The target is a WXG domain-containing protein from Actinomycetes.

Target sequence: MSGDPSFDQAAEVLSRIRRTTGDLGAVLAELESAVEPEVAGWPAAARARYREAKREWATALDRMPECLDRAAQAFREISSEDPKRGR

Starting minibinder sequence: NPPSSPEEGAALAVAALLRVAPKYVKYSREILDILEKYGSEEAKEIARYGKKFLKKFEELLKMKQ

Predicted complex (target, then binder):
Amino acid sequence: MSGDPSFDQAAEVLSRIRRTTGDLGAVLAELESAVEPEVAGWPAAARARYREAKREWATALDRMPECLDRAAQAFREISSEDPKRGR
Amino acid sequence: NPPSSPEEGAALAVAALLRVAPKYVKYSREILDILEKYGSEEAKEIARYGKKFLKKFEELLKMKQ
């Protein structure tokens, strides 16, 4: 409550992004497992869009933890250097 | 290529996140839309549930640029 509001707000947003990334990823992984036997029966265009979107999604998901961890670490370092007790 | 300061490190990390997170959301939405249209009844229900998290994510990305 009594820190720099912009850093506190950024840390909270980052935490919510991390949690939502995980929740959404778990839903998609469960759906992928359930849906894969049915994909061959879809129209060819829908199947192609699904596979392309899944490929791009997986690439982005693979990068998310590193981006989130680096951002969290960077804000932690700024907070420890923040002159909130004078200097 | 380590950053030269904590502030530069934070800026680089946020920039990387802002390049990746919108793609994660975009392709998550595309997958869920396809599943809601072509999936079994159970897959459609789960896809609608997943769109709750998708909408939440989109709101988080709109809060600050």

All structures and binding changes here are computed predictions, not measurements.

## Trial 1: Tyr24

Would p.Tyr24Gln make the binder better or worse? Far worse, by prediction. In the starting design, Tyr24 on the first helix hydrogen-bonds to the backbone of target Thr21 and Gly25 and nestles against Thr21, Leu24, Trp57 and Leu61. With glutamine, the binder cannot be placed reliably, suggesting that the ring and its hydroxyl anchor it. The starting design remains the current lead.

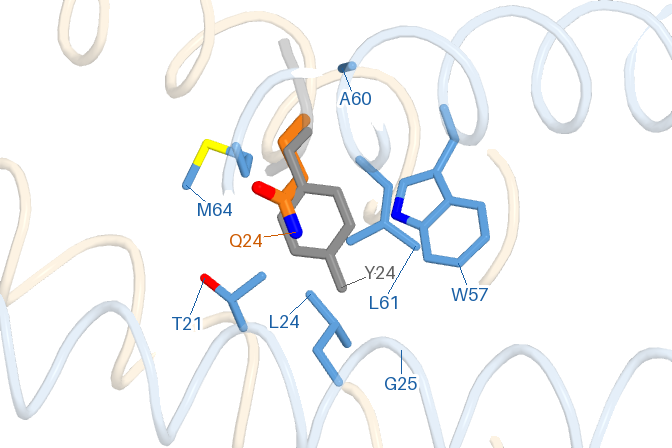
The p.Tyr24Gln site, with the old side chain gray, the new one orange, and target residues including Thr21, Gly25 and Trp57 blue. The close-ups each come from a single predicted structure, whose polar contacts are dashed; only those that persist from model to model count as bonds in the text.

## Trial 2: Glu7

Does p.Glu7Gly make a better binder? No, it is predicted to make a far worse one. Glutamate and glycine both only graze target Ile78, so contacts do not explain the loss. Glycine's flexibility may destabilize the start of the binder's first helix.

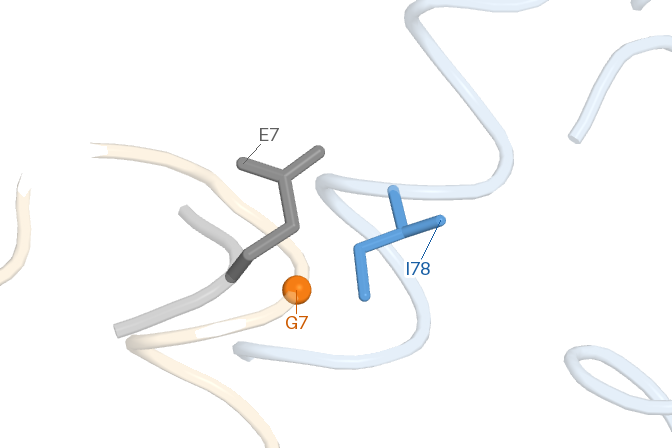
The p.Glu7Gly site beside target Ile78.

## Trial 3: Tyr24

With p.Tyr24Asp, does the binder become less sticky? Yes, far less in the prediction. Tyrosine's hydrogen bonds and packing again give way to an uncertain binding mode. Short, charged aspartate probably cannot fill the aromatic ring's place beside target Leu24 and Trp57.

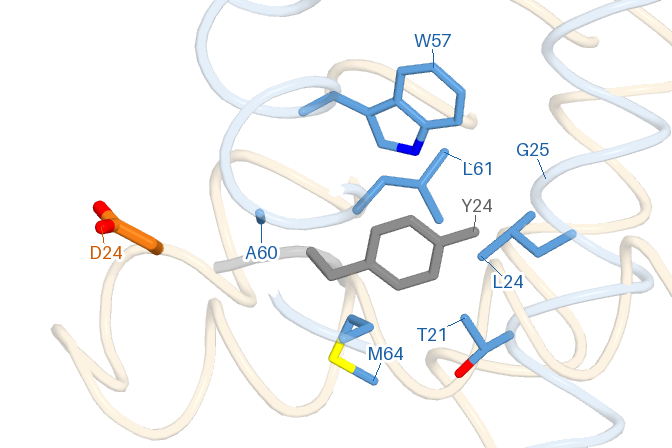
The p.Tyr24Asp variant laid onto the earlier pose, near target Thr21, Gly25 and Trp57.

## Trial 4: Leu35

Does p.Leu35Ile send binding up or down, or leave it flat? Predicted binding goes up, and this variant becomes the current lead. Late in the first helix, leucine touches target Leu31, Val35, Trp42 and Tyr50, and isoleucine keeps all but Trp42. No added contact explains the gain, though a side chain branching closer to the backbone may fit better.

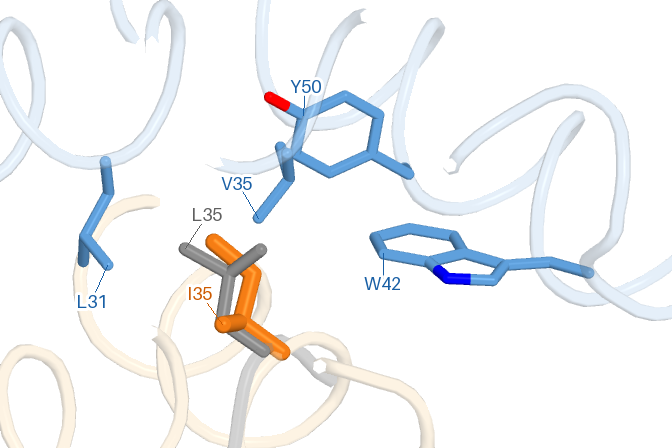
The p.Leu35Ile site among target Leu31, Val35, Trp42 and Tyr50.

## Trial 5: Ile46

Is p.Ile46Lys an upgrade or a downgrade? Neither, as modelled, so it is not kept. Both side chains rest on target Leu31 from the binder's second helix. Lysine's hydrocarbon stem can plausibly stand in for isoleucine while its charge stays in water.

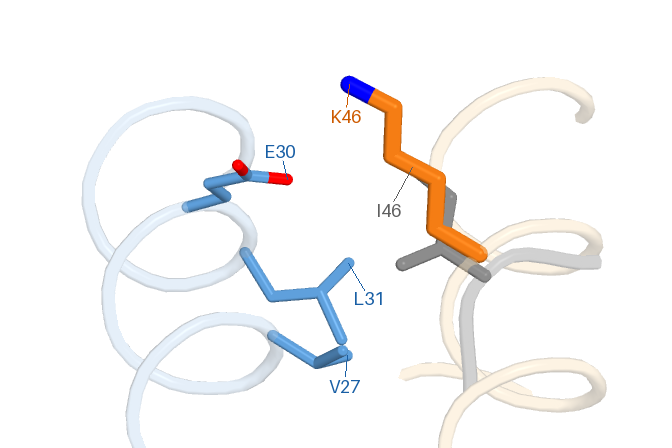
The p.Ile46Lys site near target Val27, Glu30 and Leu31.

## Trial 6: Ile35

Is there any binding penalty from p.Ile35Thr? None is predicted, and no bonus either, so isoleucine stays. Threonine holds target Leu31 and Val35 but lets go of Tyr50. Elsewhere, binder Val20 loses target Cys67, and binder Tyr24 loses target Met64. Threonine branches like isoleucine, so shape may matter more here than greasiness.

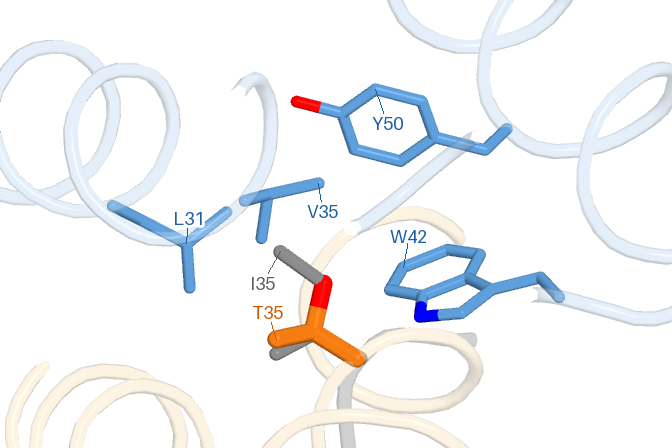
The p.Ile35Thr site among target Leu31, Val35, Trp42 and Tyr50.

## Trial 7: Tyr38

Would binding be better or worse with p.Tyr38Glu? It is computed to be far worse. Glutamate still touches target Trp42, Pro43 and Ala46, but the backbone hydrogen bond to Trp42 disappears. A new contact between binder Phe57 and target Met64 does not compensate. The nonpolar patch around this target loop likely suits a ring better than a charge.

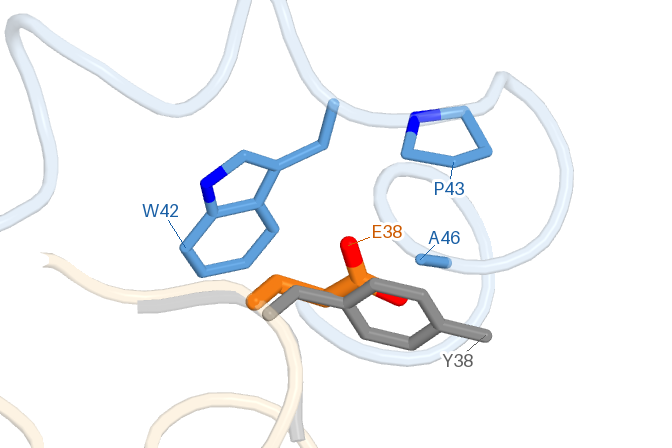
The p.Tyr38Glu site against target Trp42, Pro43 and Ala46.

## Trial 8: Ser28

Does p.Ser28Val improve the binder? No, predicted binding is far weaker. Serine touches target Leu24 and hydrogen-bonds to Trp57, whereas valine only presses on target Leu28 and Trp57. Binder Phe57 gains target Met64, but binder Tyr24 loses its bond to target Gly25. A small hydroxyl-bearing side chain seems important within this greasy stretch.

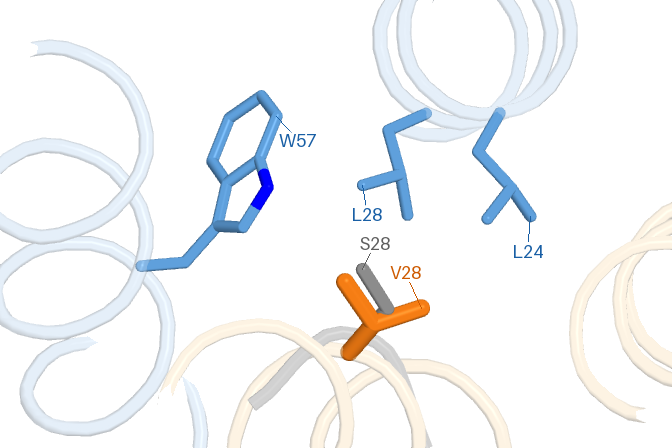
The p.Ser28Val site beside target Leu24, Leu28 and Trp57.

## Trial 9: Phe57

Does the binder become less sticky with p.Phe57Met? No, it is predicted to be stickier, and the substitution joins the current lead. Both side chains meet target Ile17, Thr20 and Thr21. Binder Lys56 gains target Thr20, while binder Glu30 loses its salt bridge to target Arg49 and its contact with Ala53. Flexible methionine may settle against the target helix more easily than a rigid ring.

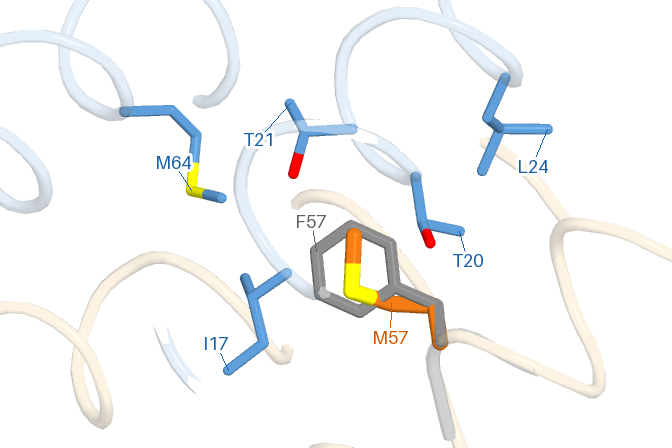
The p.Phe57Met site facing target Ile17, Thr20 and Thr21.

## Trial 10: Phe53

Is binding up, down or flat after p.Phe53Ile? Flat, by prediction, so phenylalanine stays. Isoleucine retains target Asp23 and Leu24 but no longer reaches Val27. A smaller hydrophobic side chain appears sufficient here.

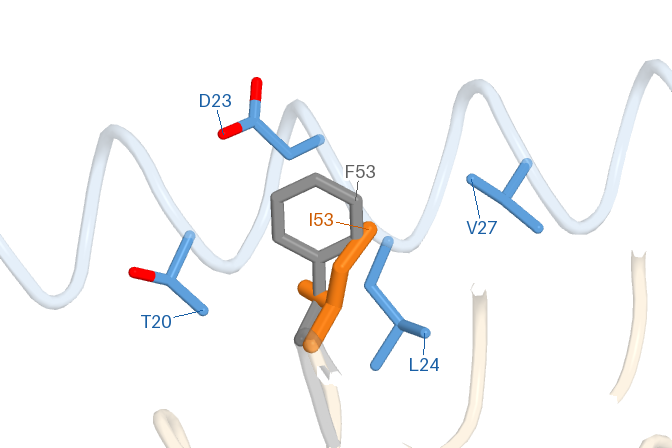
The p.Phe53Ile site near target Asp23, Leu24 and Val27.

## Trial 11: Gly39

For binding, is p.Gly39Val an upgrade or a downgrade? It is a predicted downgrade. In the loop between the binder's helices, glycine hardly meets target Glu38 and Trp42, while valine leans on both and on Val35. However, binder Tyr38 loses its backbone hydrogen bond to target Trp42, suggesting that the added bulk disturbs the turn.

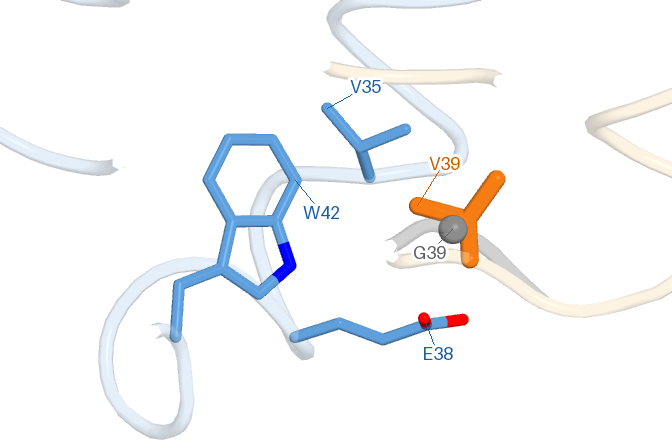
The p.Gly39Val site beside target Val35, Glu38 and Trp42.

## Trial 12: Ile46

Does p.Ile46Val carry a binding penalty? Neither a penalty nor a bonus is computed, and the current lead stands. Valine keeps target Leu31 but drops target Glu30. The binder's own Glu30 regains target Arg49 and Ala53, and binder Phe53 reaches target Thr20. Together with the lysine result, this suggests a tolerant position.

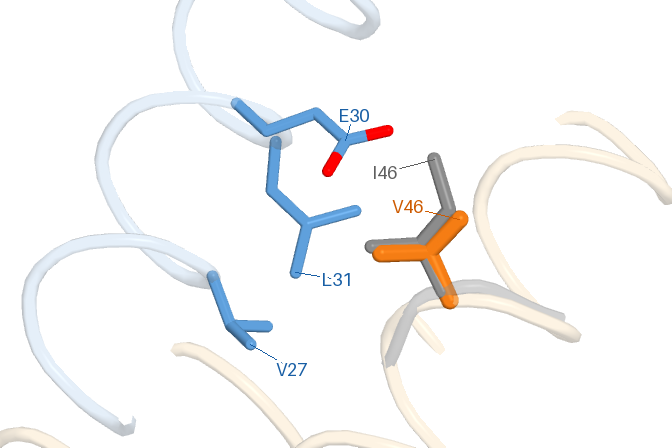
The p.Ile46Val site near target Val27, Glu30 and Leu31.

## Trial 13: Ser28

Would p.Ser28Met leave the binder better or worse? Far worse, as modelled. Methionine touches target Leu24 and Trp57 without serine's hydrogen bond. Binder Tyr24 loses its bond to target Gly25, and binder Pro6 and Leu32 part from target Glu81 and Leu28, respectively. Like valine, methionine removes the hydroxyl and probably crowds the neighboring tyrosine.

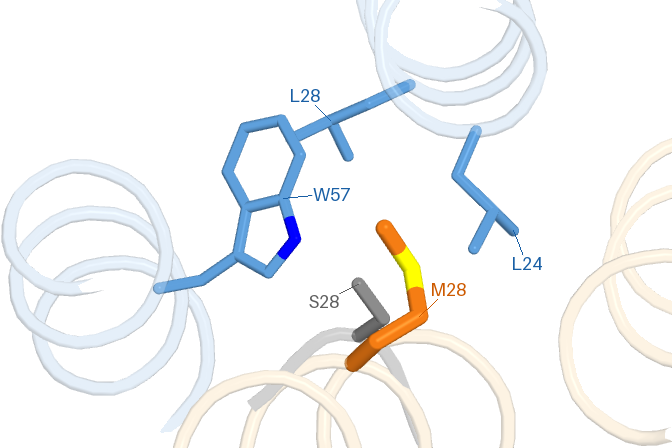
The p.Ser28Met site beside target Leu24, Leu28 and Trp57.

## Trial 14: Ala43

Does p.Ala43Leu make a better binder? No, predicted binding is about the same, so alanine stays. Early in the second helix, alanine merely brushes target Leu31 and Val35. Leucine lies against both, plus Ala34 and Glu38, but covering more surface brings no evident benefit.

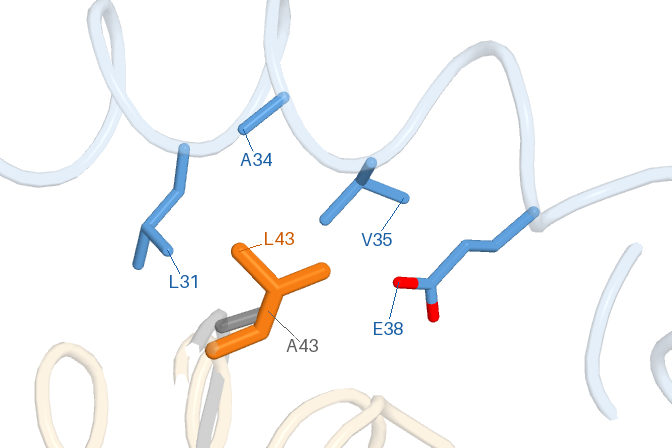
The p.Ala43Leu site facing target Leu31, Ala34, Val35 and Glu38.

## Trial 15: Val14

With p.Val14Ile, is the binder less sticky? No, it is expected to be about equally sticky, and valine stays. Either residue sits against target Phe75, so the extra carbon seems to add little, even though binder Phe53 and Leu54 pick up target Thr20 and Leu24, respectively.

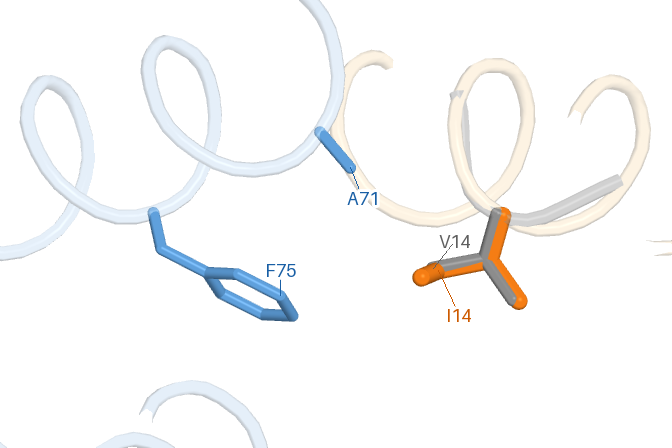
The p.Val14Ile site near target Ala71 and Phe75.

## Trial 16: Gly50

Which way, if any, does p.Gly50Trp move binding? Down, in the prediction. Glycine scarcely reaches target Leu24 and Val27, while tryptophan contacts both and Asp23. Meanwhile, binder Pro6, Tyr49 and Phe53 lose target Ile78, Val27 and Asp23, respectively. The large ring may wedge its neighbors away from the target.

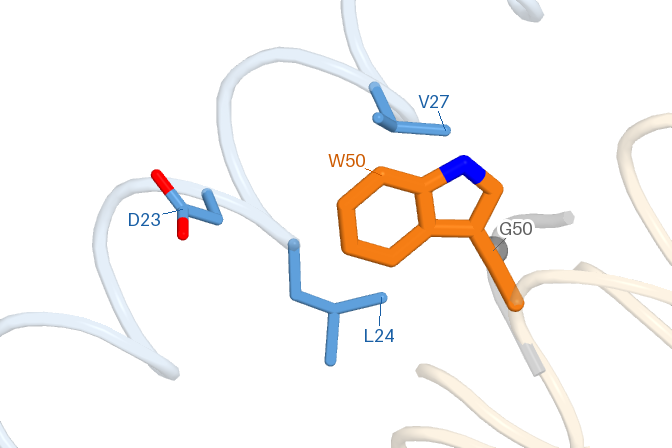
The p.Gly50Trp site against target Asp23, Leu24 and Val27.

## Trial 17: Ser40

Does p.Ser40Ala count as an upgrade or a downgrade? It is a predicted sideways move and is not kept. This loop position loses its side-chain hydrogen bond to target Glu38 but retains the backbone one, which may suffice. Binder Pro6 and Met57 also lose target Glu81 and Thr21, respectively, at no apparent cost.

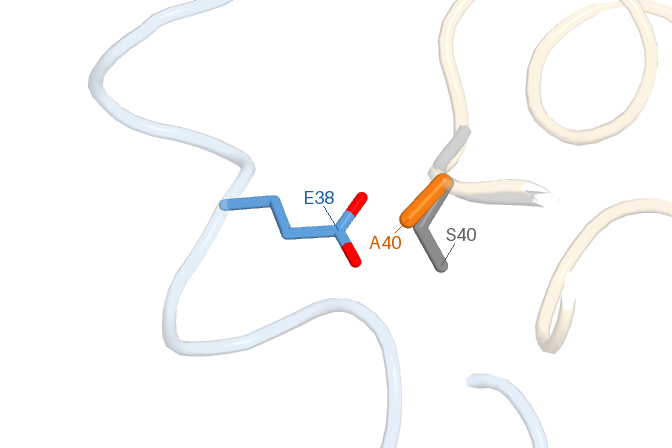
The p.Ser40Ala site beside target Glu38.

## Trial 18: Lys64

Is there any binding penalty from p.Lys64Leu? None; it brings a predicted bonus and joins the current lead. Lysine, at the end of the second helix, has no lasting target contact, whereas leucine rests on target Val13 and Ile17, likely extending the hydrophobic interface. Binder Glu30 also recovers its salt bridge to target Arg49, and binder Phe53 and Leu54 gain target Thr20 and Leu24, respectively.

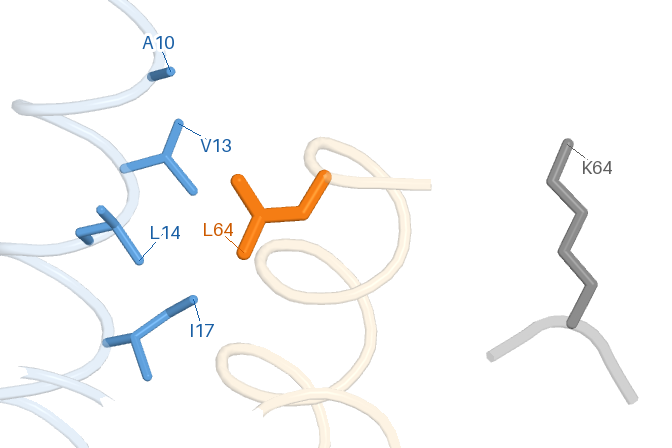
The p.Lys64Leu site near target Val13 and Ile17, with the old binder laid onto the new pose.

## What the predictions favor

The best design overall carries p.Leu35Ile/p.Phe57Met/p.Lys64Leu. Its interface is modelled with confidence, and its predicted binding is far better than that of the starting design.

Final sequence: NPPSSPEEGAALAVAALLRVAPKYVKYSREILDIIEKYGSEEAKEIARYGKKFLKKMEELLKMLQ

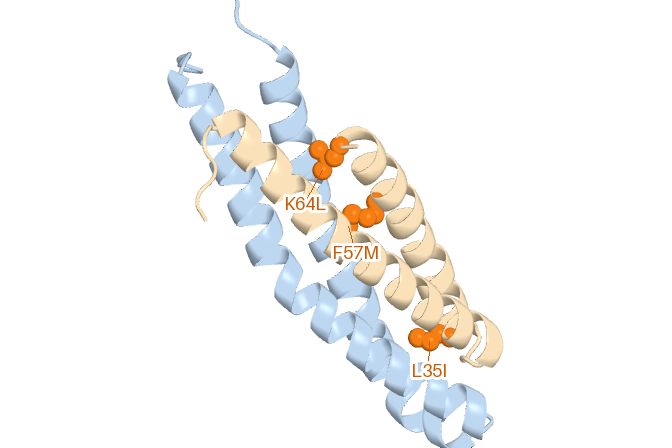
The final complex, with the target pale blue, the binder pale orange, and side chains that differ from the start as orange spheres.

The predictions favor two helices with a largely hydrophobic face and well-placed hydrogen bonds. On the binder's first helix, they favor tyrosine at 24 against the target backbone, a small serine at 28 bonding to target Trp57, and tyrosine at 38 beside target Trp42. Position 35 does well with isoleucine or threonine, both branched near the backbone. On the second helix, they favor flexible methionine at 57 and hydrophobic leucine at 64, both meeting target Ile17.

Binder positions 14, 40, 43, 46 and 53 tolerate the substitutions tried. The predictions argue against glycine at 7, smaller polar or charged replacements for Tyr24 or Tyr38, larger nonpolar residues at 28, and bulk at Gly39 or Gly50, where new contacts come at the expense of existing ones.